The starting design is an antibody Fv with no well-defined modeled position on its target, the bacterial peptide methionine sulfoxide reductase MsrB. All structures here are computed, so every effect on binding is a prediction, not a measurement.

Target sequence: MTTPIEKTDAEWKALLAEKGAEPAAFEVTRHAATERPFTGKYEAHWDDGTYHCICCGAKLFESSTKFDAGCGWPSFSQEAVPGAIRNIVDRSHGMVRTENVCANCGAHLGHVFPDGPTETGLRYCMNSASLDFKKK

Starting design: VH: EVQLQESGPGLVKPSETLSLTCTVSGFSLSSSIISWVRQPPGKGLEWLGVMHHLDIANYNSVFKSRLTISKDNSKNQVSLKLSSVTAADTAVYYCARQSITKGGLAYWGQGTLVTVSS VL: DIVLTQSPDSLAVSLGERATINCRASESVGSERRIRLHWFQQKPGQPPKLLIYRASNRDSGIPDRFSGSGSRTDFTLTISSLQAEDVAVYYCHQNSKASFTFGGGTKVEIK

In silico complex, binder last:
């Protein structure tokens, strides 16, 4: 039985600062803030490599599943590792959405939608501030 | 069937606020990206703003100080408010839905004419 | 803001002849992997209709006489053999950088 990594807000802030994460990363990953559309560093980023949780380093997506949804956030069709992402029902704002969190540390990543263009039918719409890219 | 329908008053007095509603059906508003576009008579298309599916709006920089776009998912509605209108704001106003896979504005309402006049 | 400049403003072409419309952007539109420049056709009294998406892809139901090309800042819409029903105003549009913008339009008429 595996449980998510737990830290206080102060510990997460210190860790993210130590990693050189952008200023928004704490609020996005720990308090489910959403970065503004078209401002994230990975929205228009297409290098080959892998995307990892900025908080804990868990592998979340491969560049091969990234597609341009034109929505203002980086979008992926499939998680890189089965079970790396945990789904939470989000009933806020009078609608039902599926929030994605890192299964290892609970970082808020974004939301997944059933309107993707690939065989999975999925669009993982992710905050760049939650991700750390490692070039292949 | 995807449908978008603009509605609102056809006549607005100068200095008042223009308010329009785009009512949608045949798709989930919560996952949709909706733009407002206008066309003054005899002139070209002018993008006003967009409501993203994560409830964040972006606005044309020219109109940003006067423009608010909001969404009510329970009513399937996206609203436009443009304050302090003048005759230059007379136009046909459209709402349009962006296709996720194509990236373009694939679905349009029929438009509604708003005239700003005393 | 990315300014889109269309040329010409109007164009008269004989039936069956080629019509060429240009759109120049003040800065690069999209990335090499995905161009975010689109073309619309608008006939009198009608809303705009998506014609070409991502510079070169015809929308569903668009005849193959319509084609788009270009990248970065220079884009072209071509009607290889103009038909009577192609009389319209054509607009380019970018959604690469908010504030999104339209070109000024090109009116196509039969000569």
């Amino acid at each position: 039985m595996t449980t998510p990594i737990e830290k206080t807000d102060a510990e997460w802030k210190a860790l993210l600062a130590e990693k050189g994460a952008e200023p928004a990363a704490f609020e996005v990953t720990r308090h489910a803030a959403t970065e503004r559309p078209f401002t994230g560093k990975y929205e228009a980023h297409w290098d080959d490599g892998t995307y990892h949780c900025i908080c804990c380093g868990a592998k979340l997506f491969e560049s091969s599943t990234k597609f341009d949804a034109g929505c203002g956030w980086p979008s992926f069709s499939q998680e890189a590792v089965p079970g790396a992402i945990r789904n939470i029902v989000d009933r806020s704002h009078g609608m039902v959405r599926t929030e994605n969190v890192c299964a290892n540390c609970g970082a808020h990543l974004g939301h997944v939608f059933p309107d993707g263009p690939t065989e999975t039918g999925l669009r993982y719409c992710m905050n760049s501030a939650s991700l750390d890219f490692k070039k292949k | 069937e995807v449908q978008l329908q603009e509605s609102g008053p056809g006549l607005v007095k100068p200095s008042e606020t223009l308010s329009l509603t785009c009512t949608v059906s045949g798709f989930s508003l919560s996952s949709s990206i909706i733009s407002w576009v206008r066309q003054p008579p005899g002139k070209g298309l002018e993008w006003l703003g967009v409501m993203h599916h994560l409830d964040i709006a972006n606005y044309n920089s020219v109109f940003k100080s006067r423009l608010t776009i909001s969404k009510d998912n329970s009513k399937n509605q996206v609203s436009l408010k443009l304050s302090s209108v003048t005759a230059a704001d007379t136009a046909v106003y459209y709402c349009a839905r962006q296709s996720i896979t194509k990236g373009g504005l694939a679905y349009w309402g029929q438009g509604t004419l708003v005239t700003v006049s005393s | 803001d990315i300014v889109l400049t269309q040329s010409p403003d109007s164009l008269a072409v004989s039936l069956g002849e080629r019509a060429t419309i240009n759109c120049r952007a003040s800065e690069s539109v999209g990335s090499e992997r995905r161009i975010r420049l689109h073309w619309f056709q608008q006939k009198p009294g009608q809303p705009p209709k998506l014609l070409i998406y991502r510079a070169s892809n015809r929308d569903s139901g668009i005849p193959d006489r319509f084609s788009g090309s270009g990248s970065r800042t220079d884009f072209t819409l071509t009607i290889s053999s103009l038909q009577a029903e192609d009389v319209a105003v054509y607009y380019c549009h970018q959604n690469s950088k908010a504030s999104f913008t339209f070109g000024g339009g090109t009116k196509v008429e039969i000569k």

H: and L: mark the antibody's heavy and light chains, and unprefixed residues belong to the target. Numbering is sequential along each chain.

Q: Trial 1 makes H:G103V in CDR-H3, where the glycine has no reliable contacts to describe. What happens?

A: Predicted binding is much stronger, and this becomes the working design. The antibody now settles on the target, with valine against loop residues D68 and G70. The branched side chain probably adds packing surface and may also steady CDR-H3.

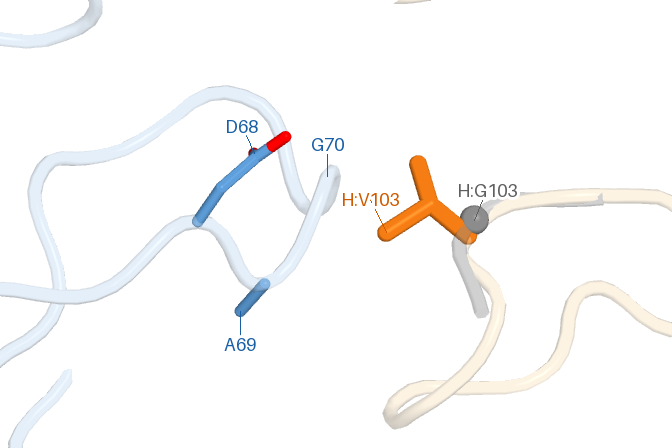
H:G103V near D68, A69 and G70, with the old side chain in gray, the new in orange and target residues in blue. In every panel, a dashed line is a polar contact in that particular model; only those that persist from model to model count as bonds in the text.

Q: L:R54 in CDR-L2 packs against D68, forms a salt bridge with it and hydrogen-bonds to its backbone. What does L:R54Y do in trial 2?

A: It is expected to reduce affinity and is dropped. Tyrosine still packs and hydrogen-bonds there, but without the charge pair. Elsewhere, new hydrogen bonds form, while H:N58 loses its bond to R36 and L:R34 its salt bridge to E43. The cost may come from this wider rearrangement.

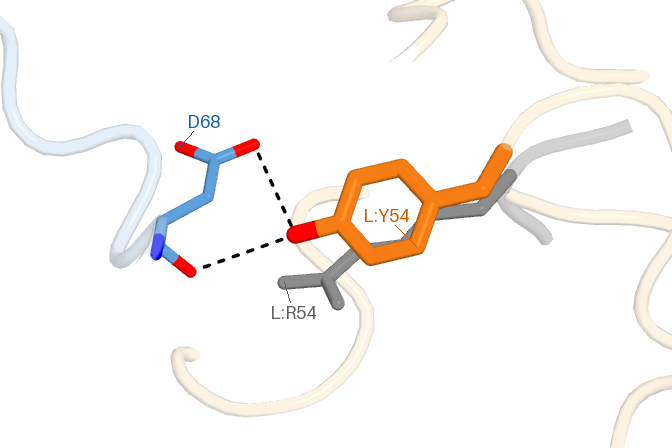
L:R54Y beside D68.

Q: H:N58 in CDR-H2 hydrogen-bonds to R36, in a target loop. How does H:N58D fare in trial 3?

A: Predicted binding is about the same, so the working design stands. Aspartate forms a salt bridge with R36, but other contacts disappear, including the salt bridge from L:R54 to D68. Gains and losses may cancel.

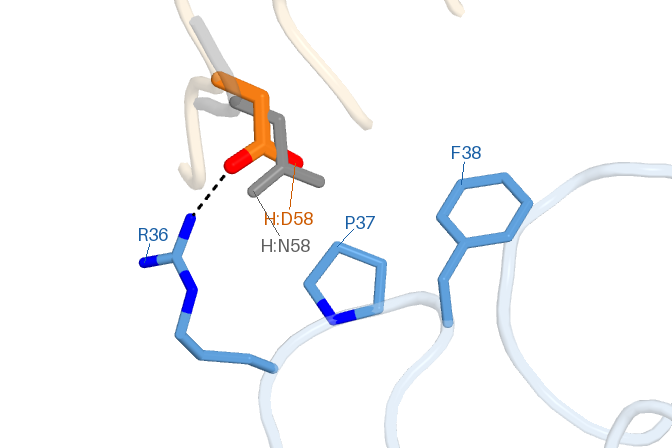
H:N58D with R36, P37 and F38.

Q: Trial 4 makes H:H53P/H:N58D in CDR-H2. The histidine packs against C71, W73 and F113, and the asparagine hydrogen-bonds to R36. What is the result?

A: The pair is predicted to improve binding greatly, and both mutations enter the working design. Proline packs on W73 and aspartate pairs with R36. H:S31 gains a hydrogen bond to D115 and L:R36 reaches G70, though some contacts go, again including the L:R54 salt bridge. Since H:N58D alone changed little, proline probably drives the gain, alone or with the aspartate. Its rigid ring may shape the loop to fit this aromatic patch.

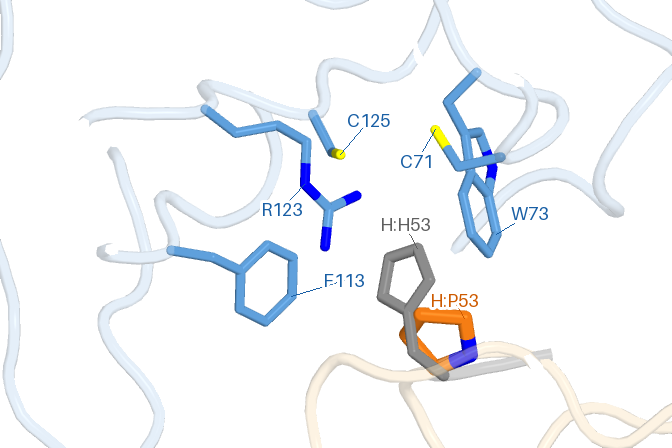
H:H53P with C71, W73, F113, R123 and C125.

Q: H:I33 in CDR-H1 rests against C71. What follows from H:I33M in trial 5?

A: Expected affinity hardly moves, and isoleucine stays. Methionine keeps C71 and also reaches F38, but the cost of ordering a more flexible side chain may offset the extra packing.

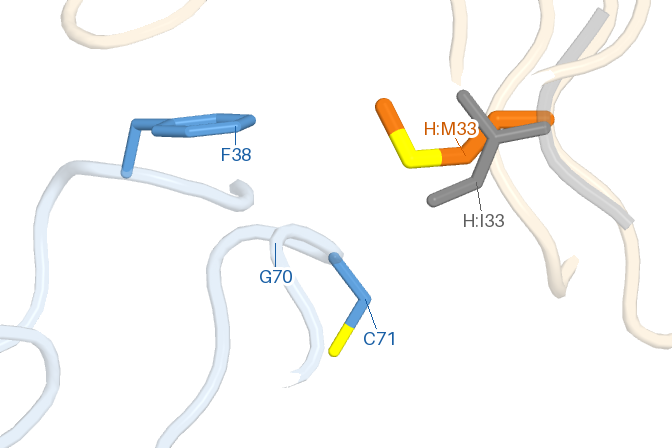
H:I33M with F38, G70 and C71.

Q: L:R36 in CDR-L1 forms salt bridges with E43 and D68 and packs on G70. How does trial 6, L:R36F, turn out?

A: Predicted binding is far weaker, and the mutation is discarded. The antibody no longer has a dependable pose. An uncharged aromatic ring cannot pair with the two carboxylates, which suggests that arginine anchors the complex between these target loops.

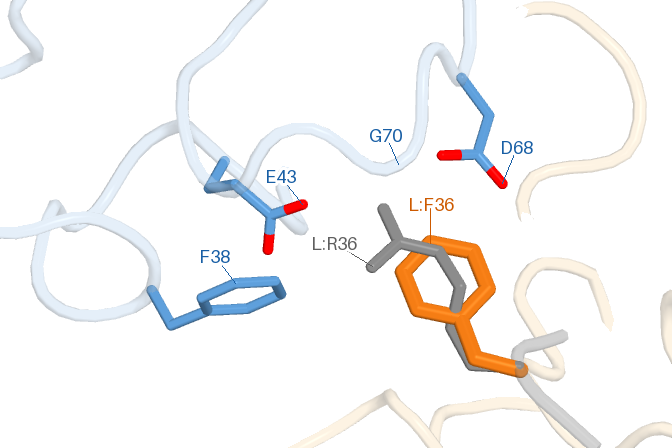
L:R36F, overlaid on the working design's pose, with F38, E43, D68 and G70.

Q: H:H52 in CDR-H2 packs against P37, F38 and W73. What is the effect of H:H52Y in trial 7?

A: It is predicted to impair binding severely, so histidine remains. Tyrosine touches the same residues, but neighboring H:P53 loses W73. The larger ring may push the loop out of a snug fit.

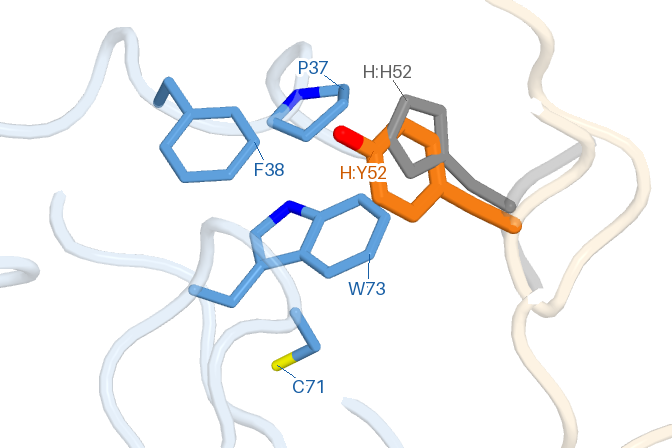
H:H52Y with P37, F38, C71 and W73.

Q: L:R33 in CDR-L1 lies against W46. What does trial 8 show for L:R33D?

A: Predicted binding is essentially unchanged, and the mutation is not kept. Aspartate makes no lasting target contact, while L:R34 shifts from E43 and A44 toward D68. Tolerance of a charge reversal suggests that L:R33 is peripheral.

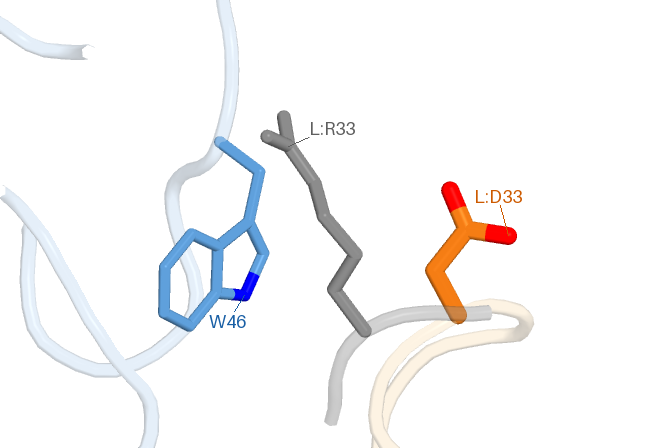
L:R33D near W46.

Q: H:S31 in CDR-H1 packs on F113 and hydrogen-bonds to D115, while its backbone bonds to R123. What comes of H:S31T in trial 9?

A: Predicted binding is weaker, and serine stays. Threonine keeps F113 but loses both hydrogen bonds. It still has a hydroxyl, so the added methyl probably disturbs the geometry those bonds need.

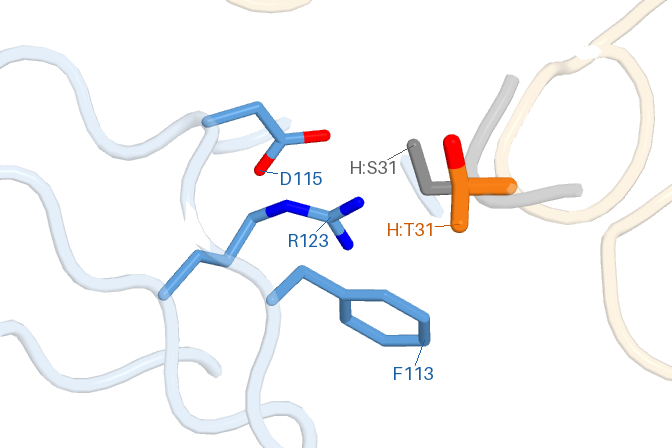
H:S31T with F113, D115 and R123.

Q: H:I100 in CDR-H3 packs against R123, on a target strand. How does H:I100R perform in trial 10?

A: It is expected to reduce affinity sharply and is set aside. The new arginine forms a salt bridge with D115 but sits close to the positive R123, and H:P53 loses W73. Repulsion and lost packing likely outweigh the new charge pair.

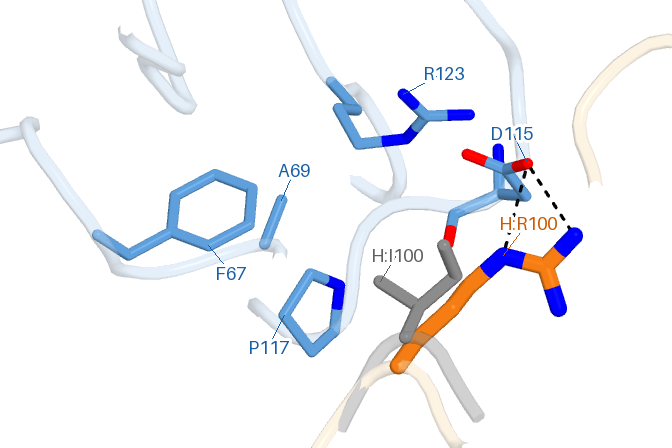
H:I100R with F67, A69, D115, P117 and R123.

Q: Trial 11 makes L:R36L, replacing the arginine that contacts E43, D68 and G70. What happens?

A: Predicted binding is much weaker, so arginine is retained. Again no reliable pose emerges. Leucine is smaller than phenylalanine, so missing charge or reach seems a likelier explanation than ring bulk.

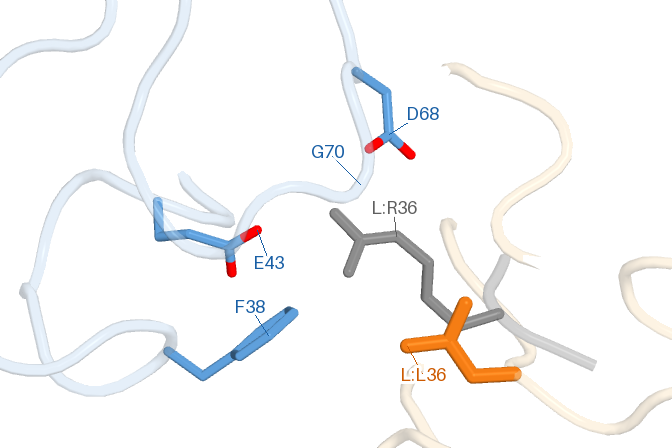
L:R36L, overlaid on the working design's pose, with F38, E43, D68 and G70.

Q: L:S96 and L:K97 in CDR-L3 only graze F38. What does L:S96T/L:K97P do in trial 12?

A: The pair is predicted to impair binding greatly, and neither mutation is kept. Proline packs on F38, while threonine has no stable contact. L:F100 loses F38, H:S31 its bond to D115, and L:R36 its packing on G70. A reshaped CDR-L3 may shift the interface, but neither mutation can be singled out.

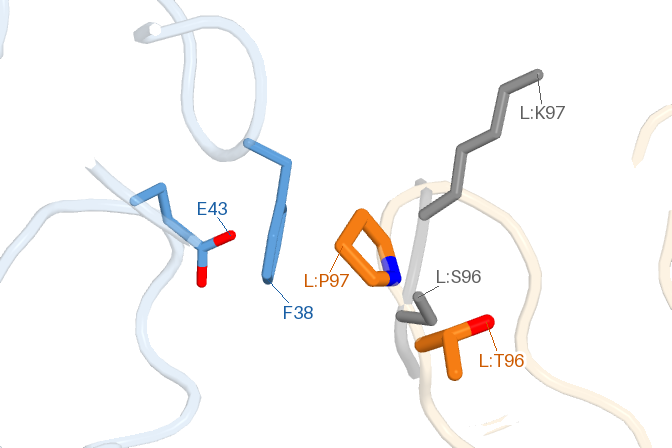
L:S96T/L:K97P with F38 and E43.

Q: L:R34 in CDR-L1 forms a salt bridge with E43 and packs on A44 and W46. What is the outcome of L:R34H in trial 13?

A: It is expected to enhance affinity and joins the working design. Histidine packs on W46 and D68, while L:R33 leaves W46 and L:R36 leaves G70. The compact ring may fit better, and L:R36 still supplies a partner for E43, but the contacts alone do not explain the gain.

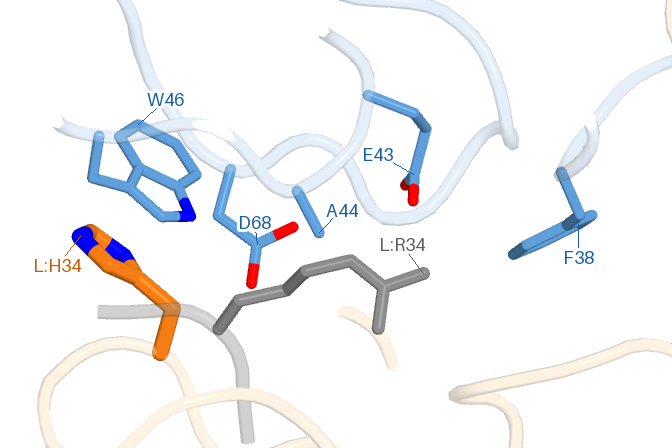
L:R34H with F38, E43, A44, W46 and D68.

Q: H:L54 in CDR-H2 packs against the strand residue H111. How does H:L54H fare in trial 14?

A: Predicted binding stays about level, and leucine remains. Histidine keeps H111, adds packing on T34 and W73, and hydrogen-bonds to R97. The cost of stripping water from a polar ring may cancel these additions.

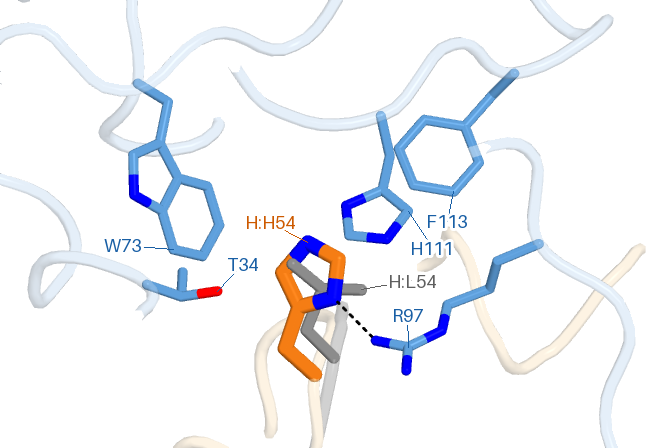
H:L54H with T34, W73, R97, H111 and F113.

Q: In the working design, L:R36 pairs with E43 and D68. What does L:R36Q bring in trial 15?

A: Predicted binding is far weaker, and the mutation is rejected. The pose again becomes uncertain. Glutamine can donate hydrogen bonds, but like phenylalanine and leucine it is neutral and shorter than arginine, so polarity alone appears insufficient.

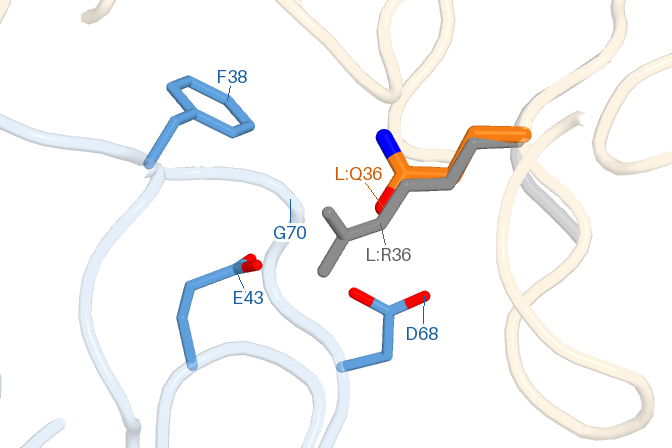
L:R36Q, overlaid on the working design's pose, with F38, E43, D68 and G70.

The best design overall comes from trial 13 and carries H:H53P/H:N58D/H:G103V/L:R34H. It has a well-defined modeled interface and much stronger predicted binding than the start.

Final design: VH: EVQLQESGPGLVKPSETLSLTCTVSGFSLSSSIISWVRQPPGKGLEWLGVMHPLDIADYNSVFKSRLTISKDNSKNQVSLKLSSVTAADTAVYYCARQSITKVGLAYWGQGTLVTVSS VL: DIVLTQSPDSLAVSLGERATINCRASESVGSERHIRLHWFQQKPGQPPKLLIYRASNRDSGIPDRFSGSGSRTDFTLTISSLQAEDVAVYYCHQNSKASFTFGGGTKVEIK

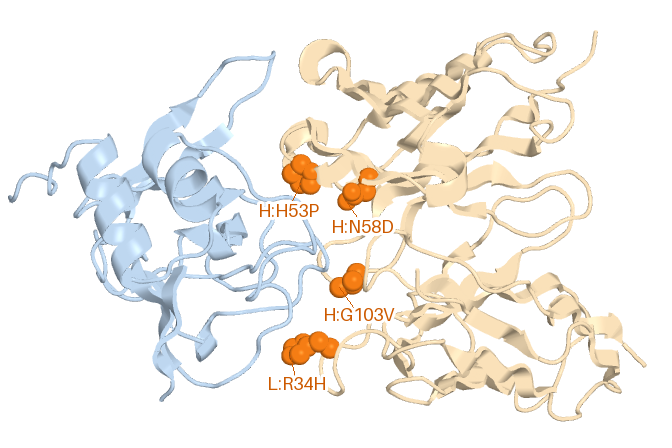
The final complex, with the target in pale blue, the antibody in pale orange and side chains that differ from the start as orange spheres.

For this target, the predictions favor arginine at L:36, bridging E43 and D68, with valine at H:103 and histidine at L:34 packing beside D68. Across P37, F38, W73 and F113, they favor compact rings: histidine at H:52 and proline at H:53, the latter tested only with aspartate at H:58 facing R36. Near D115 and R123, they favor a small hydrogen-bonding serine at H:31 and a nonpolar isoleucine at H:100.

The predictions argue against neutral replacements at L:36, extra bulk at H:31 or H:52, positive charge beside R123, tyrosine at L:54, and the paired CDR-L3 mutations. H:33, H:54 and L:33 each tolerate the substitution tried. Added contacts or salt bridges do not by themselves improve predicted binding, which seems to depend more on preserving the surrounding fit.